Q: What is the starting design, and how does it sit on its target?

A: The target is an Appr-1-p processing domain protein: MSLVIVKGDLLQSDCNVIAHQANCFSSMEAGIAKQIKNLYPQAYEADRDFPYPPEQRLGKISVAKVAEDRYVVNLYGQFRYDGPGPKTDYAALESALTEMFRYAYEGLSNPKFGVPYKIGCGLAGGDWAKVSEILDRVSDQFNQAIYAYKLE

The starting binder is a 90-residue minibinder: QNTEEEININTVTVERDGVERTYTVTNYFTFFKDENGEVVDFDDKGTVTDENGEEVKDRKFVRALRQLFFPMLRVRGFRRFLRRFRRFRR

A model of the two together, with the target as the first chain:
Amino acid sequence: MSLVIVKGDLLQSDCNVIAHQANCFSSMEAGIAKQIKNLYPQAYEADRDFPYPPEQRLGKISVAKVAEDRYVVNLYGQFRYDGPGPKTDYAALESALTEMFRYAYEGLSNPKFGVPYKIGCGLAGGDWAKVSEILDRVSDQFNQAIYAYKLE
Amino acid sequence: QNTEEEININTVTVERDGVERTYTVTNYFTFFKDENGEVVDFDDKGTVTDENGEEVKDRKFVRALRQLFFPMLRVRGFRRFLRRFRRFRR
């Protein structure tokens, strides 16, 4: 099992790769995305300045180096942030996570991956059973643990 | 050869299948030093025990819990050097 659910604050963790699900319109105004924007404005800048139009972002990542050994990853796992119904695109999320692991494999010697508990499942309406299976499968493919941080 | 041993014992509470469980994570380090006292290599071992004191045998899960307390291995160059050094010594 490569997904580990731990108690704690993701943004206070020692993870050097911190990821969250982003929409394709650079709207970091709610949830953990707003906290990330406030703490690491470089992550918002990477999202805003990503050189693809919204319709081409799904399934990709943008990355911000926010400190010497800390990176924030915008996972384009949903197209919009508004409107009815679930927003999470499971195939896109899986693709984005795969790109993240590949990016870290090429550039980091000992990455520690952190995500919010129930990533893609709050306002984006994803099913945690499906998302957690994707997290476990992709991280297992790269033989790397991924830590989901649950606030209490 | 000049060696130094270190033991780190930590506890962590994780959620598995909707149930919170607390594990004890024990990491053993053996540091190999040169004649100037500088660390040139290390070896590590670890165990994870559950709340009943029984050893956890799921190797991927054990590795994941140990990595929560393994920040010294995150430097790419140092890690790559150590792997090559270990292979040379085998």

All structures and outcomes here are computed predictions, with no experimental confirmation. The binder's first strand pairs with the target's, through backbone hydrogen bonds between binder E15 and target I5. Its first helix lies against target M1, K112, D140, N143 and Y147.

Q: In that helix, binder A64 hydrogen-bonds through its backbone to target Y147. What does A64→E do?

A: Predicted affinity is lower, and the mutant cannot be placed reliably. There may be too little room for glutamate.

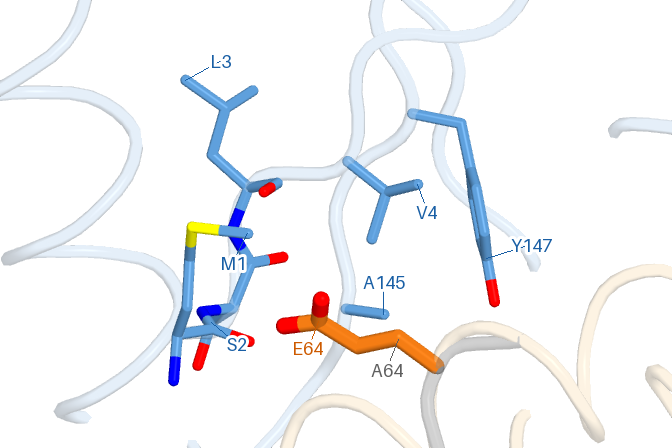
A64→E overlaid on the earlier pose near target V4 and Y147, with the old side chain gray, the new one orange and target residues blue. These views use one predicted model apiece and draw its polar contacts as dashes; the text goes by what most predictions agree on, which may be fewer bonds.

Q: And A64→H, at the same contact with target Y147?

A: This also lowers predicted affinity and leaves the pose uncertain. Both replacements outsize alanine, suggesting a tight space.

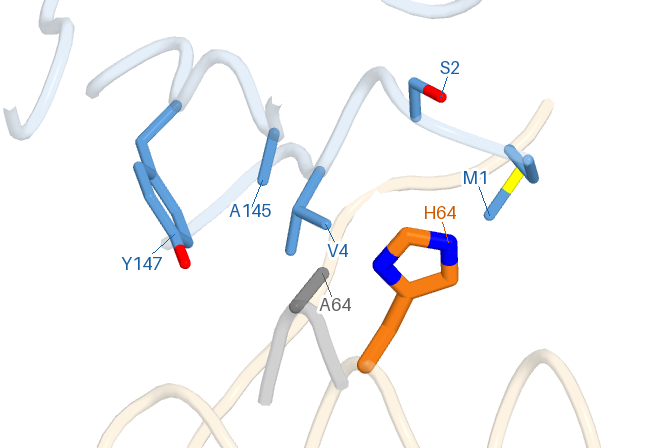
A64→H overlaid on the earlier pose near target V4, A145 and Y147.

Q: Binder R79, in the second helix, grazes target S109. What about R79→N?

A: Predicted affinity is about the same, though the mutant's placement is unreliable. The starting design remains the working design.

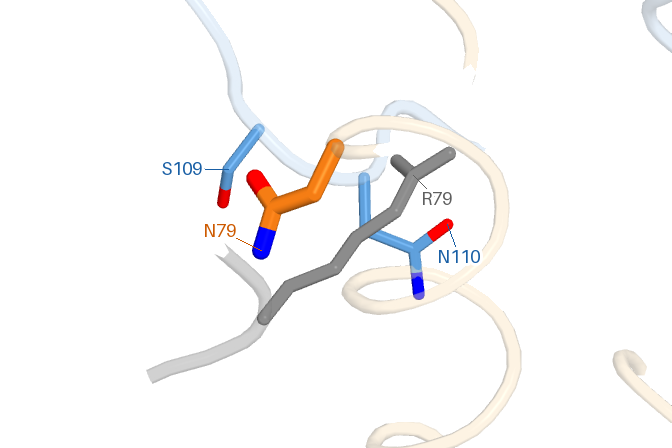
R79→N overlaid on the earlier pose beside target S109 and N110.

Q: Binder L68, in the first helix, rests against target Y147 and hydrogen-bonds through its backbone to target K112. How does L68→Q fare?

A: It has lower predicted affinity. No dependable pose emerges, perhaps because a polar amide suits the aromatic ring less well than leucine.

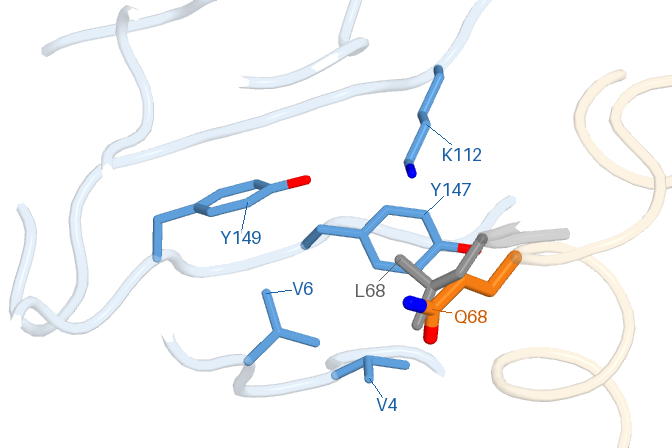
L68→Q with target V6, K112, Y147 and Y149.

Q: Binder E5, in the first strand, has no lasting target contact. What follows from E5→D?

A: Predicted affinity hardly changes. The pose shifts, but aspartate makes no lasting contact either, and the mutation is left behind.

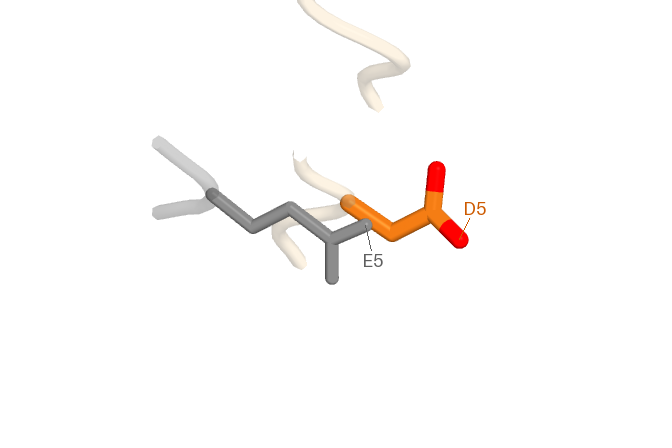
E5→D, with no target residue close enough to draw.

Q: Further along that strand, binder T13 brushes target V6 and K7. What does T13→E do?

A: Predicted affinity is much higher, and this becomes the working design. E13 lies against target K7, and their backbones hydrogen-bond. Binder V12 gains contact with target V6 and binder F81 with target N143, while binder K60 keeps only its salt bridge to target D140. Extended strand pairing probably helps, as may an acid near lysine.

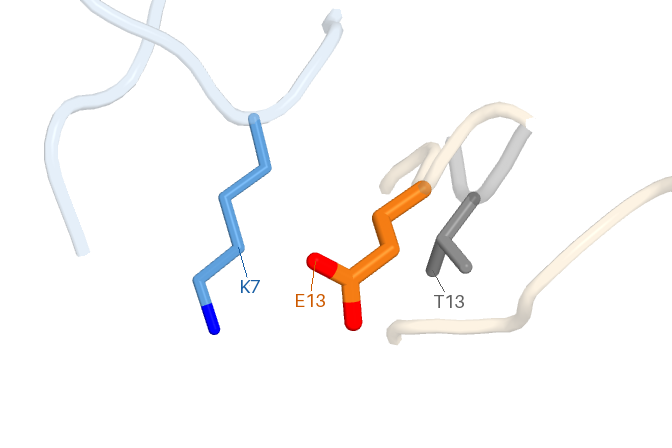
T13→E beside target K7.

Q: Binder L82, in the second helix, leans on target Y105. What about L82→M?

A: Predicted affinity stays about level, so leucine remains. Methionine keeps the contact, although binder F81 loses target N143. Either hydrophobic side chain seems adequate.

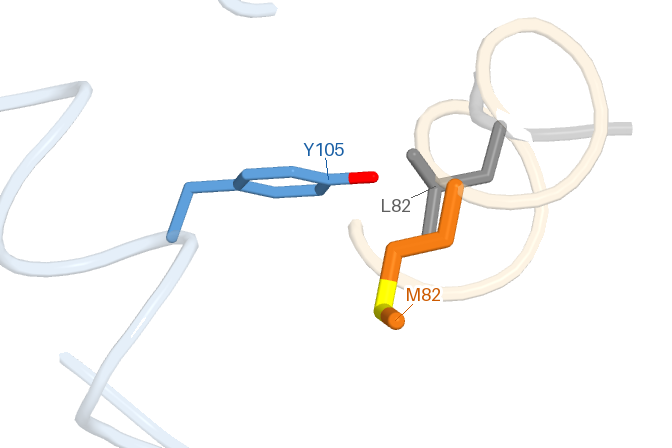
L82→M beside target Y105.

Q: Binder K60, in the first helix, has that salt bridge to target D140. What happens with K60→F?

A: Predicted affinity is far lower, with no trustworthy pose. Phenylalanine cannot pair with the acid, and its ring may also fit poorly.

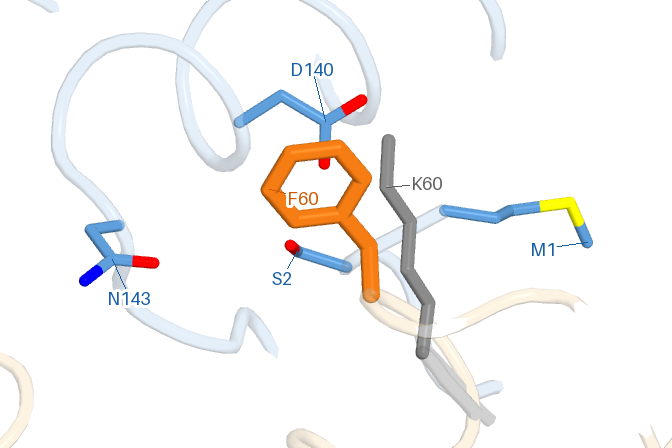
K60→F with target M1, D140 and N143.

Q: Binder L68 now hydrogen-bonds through its backbone to target K112 and Y147, still resting on the tyrosine. And L68→I?

A: The mutant has much lower predicted affinity. Isoleucine touches Y147 but loses the hydrogen bonds. Binder E13 and V12 lose their contacts with target K7 and V6, despite new contacts for binder E20, K60 and L65. Branching close to the backbone may unsettle the helix's seating, so hydrophobicity alone seems insufficient.

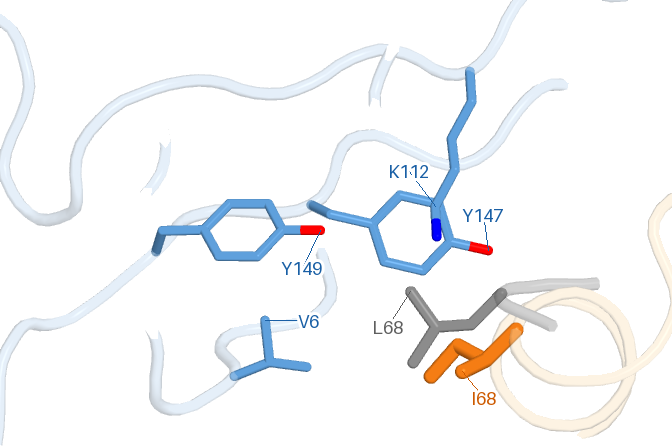
L68→I with target K112, Y147 and Y149.

Q: Binder M72 sits in a loop without a persistent target contact. What comes of M72→D?

A: Predicted affinity is higher, and the working design becomes T13→E + M72→D. The pose shifts, with D72 meeting target N110 and binder V75 leaving it. Binder R74 moves away from target K112, so relief of repulsion between positive charges may contribute.

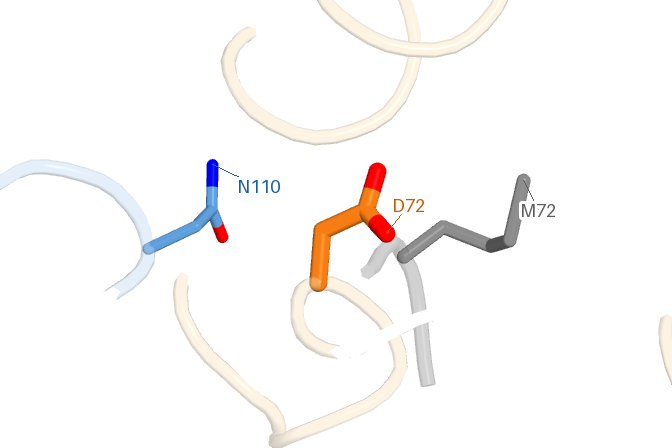
M72→D beside target N110.

Q: Binder R76, in the second helix, also lacks a regular contact. How about R76→T?

A: There is little change in predicted affinity, and arginine stays. Threonine finds no steady partner either, and binder V12 loses target V6 at no evident cost.

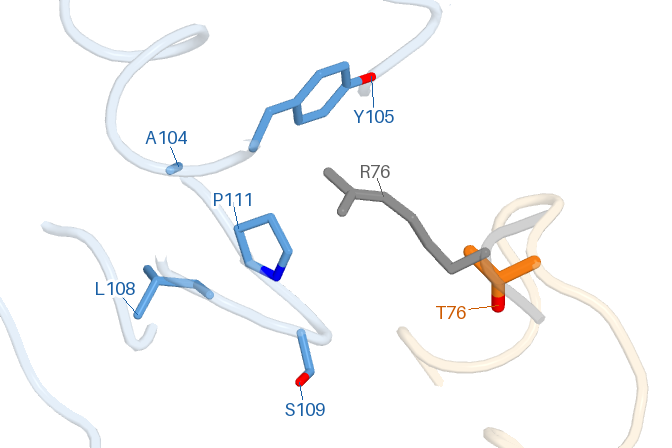
R76→T near target Y105, L108 and S109.

Q: Binder E20, in the second strand, now forms a salt bridge with target K150 but lies close to target E152. What does E20→M do?

A: It gives higher predicted affinity and joins the working design. Methionine settles against target K7, while binder V12 loses target V6. Removing repulsion from E152 and covering the lysine's hydrocarbon stem plausibly outweigh the lost bridge.

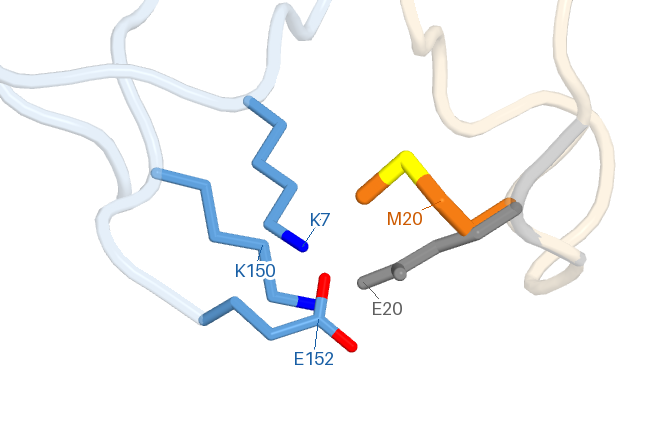
E20→M with target K7, K150 and E152.

Q: Binder E13 now has a salt bridge to target K7, besides its backbone pairing and close contact. What about E13→Y?

A: Predicted affinity is lower. Tyrosine keeps the pairing and contact but not the bridge, the pose shifts, and binder R74 loses a hydrogen bond to target Q144. Glutamate's charge therefore appears to matter.

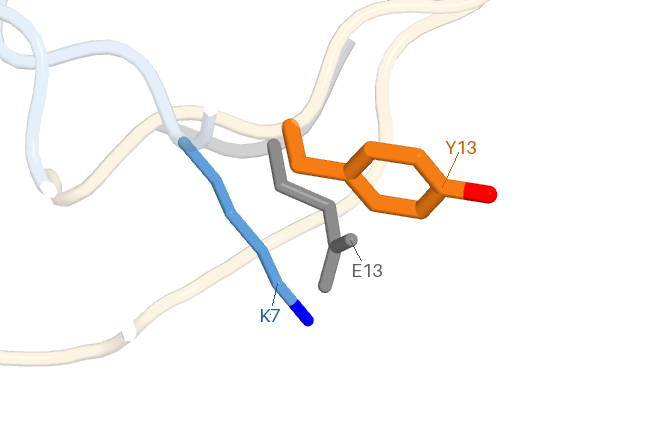
E13→Y beside target K7.

Q: Binder F61, in the first helix, only skims target V4 at this point. How does F61→N fare?

A: Predicted affinity is sharply lower. Asparagine touches target M1 and binder V12 regains target V6, while binder R74 loses its bond to target Q144. These contacts hardly explain so large a drop; the ring may support the binder's own fold.

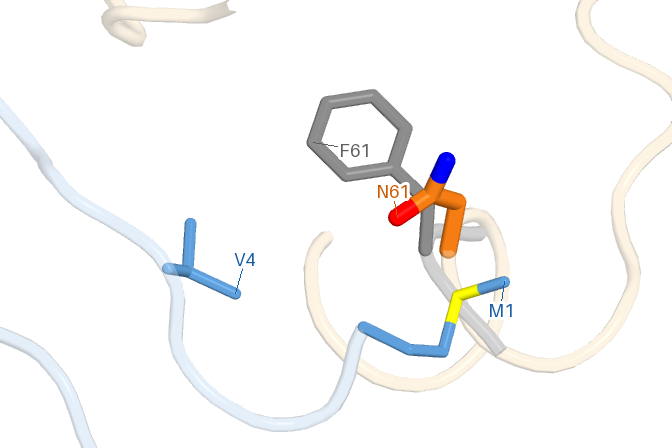
F61→N with target M1 and V4.

Q: Binder L68 now lies against target K112 and Y147, with backbone hydrogen bonds to both. What does L68→E do?

A: The result is far lower predicted affinity and an unresolved pose. Despite the nearby lysine, this spot seems to need leucine's shape and nonpolar surface together, which fits the glutamine and isoleucine results too.

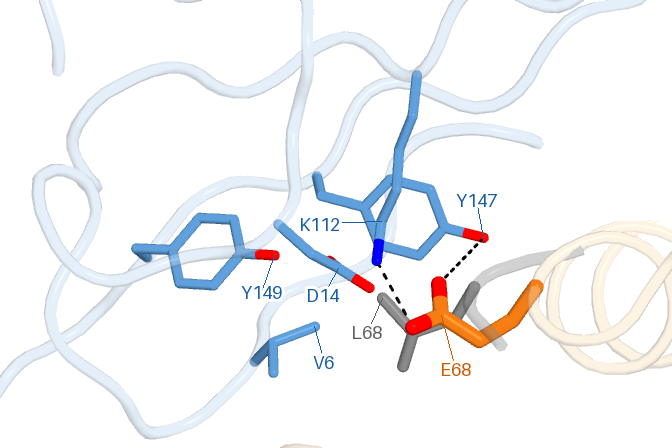
L68→E with target D14, K112, Y147 and Y149.

Q: Binder M20 rests against target K7. What happens with M20→H?

A: Predicted affinity is much lower. Histidine leaves K7 and only brushes target K150 and E152, although binder V12, E15 and R16 gain contacts with target V6, K150 and M1, respectively. A short, polar ring probably cannot follow the lysine as flexible methionine does.

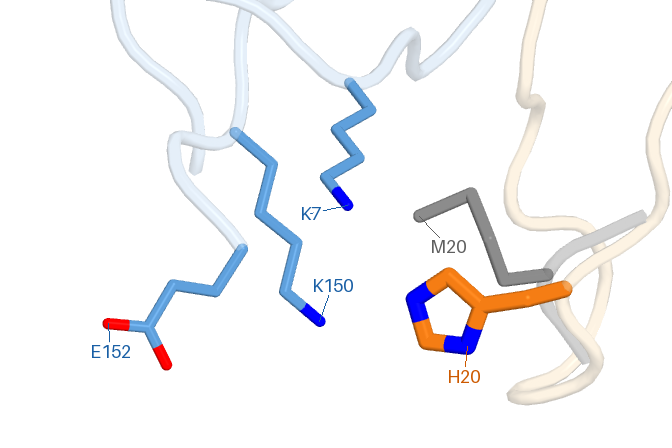
M20→H with target K7, K150 and E152.

Q: Which design comes out best overall?

A: The one carrying T13→E + E20→M + M72→D, with a confidently modelled interface and much higher predicted affinity than the start: QNTEEEININTVEVERDGVMRTYTVTNYFTFFKDENGEVVDFDDKGTVTDENGEEVKDRKFVRALRQLFFPDLRVRGFRRFLRRFRRFRR

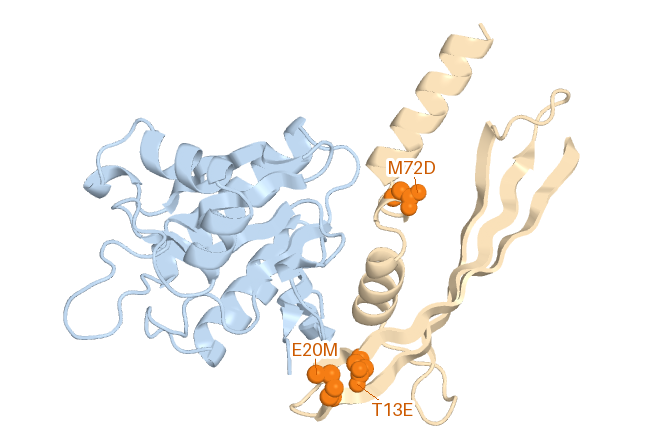
The whole final complex, with the target pale blue, the binder pale orange and side chains that differ from the start as orange spheres.

Q: What does this target want from a binder?

A: The predictions favor strand pairing from binder E13 and E15 to target K7 and I5, with salt bridges to target K7 and K150, and binder V14 against target V4. At binder position 20 they prefer flexible, nonpolar methionine to glutamate or histidine.

In the binder's first helix, they favor a positive K60 facing target D140, an aromatic F61, a small A64, and leucine specifically at 68, against target K112 and Y147. In the following loop, they favor aspartate at 72 beside target N110, with binder R74 hydrogen-bonding to target Y105, Q144 and the backbone of F142 and N143.

The substitutions tried at binder positions 5, 76, 79 and 82 make little predicted difference. The predictions argue against bulk at 64, polar or beta-branched side chains at 68, losing the ring at 61, and giving up the charge at 13 or 60.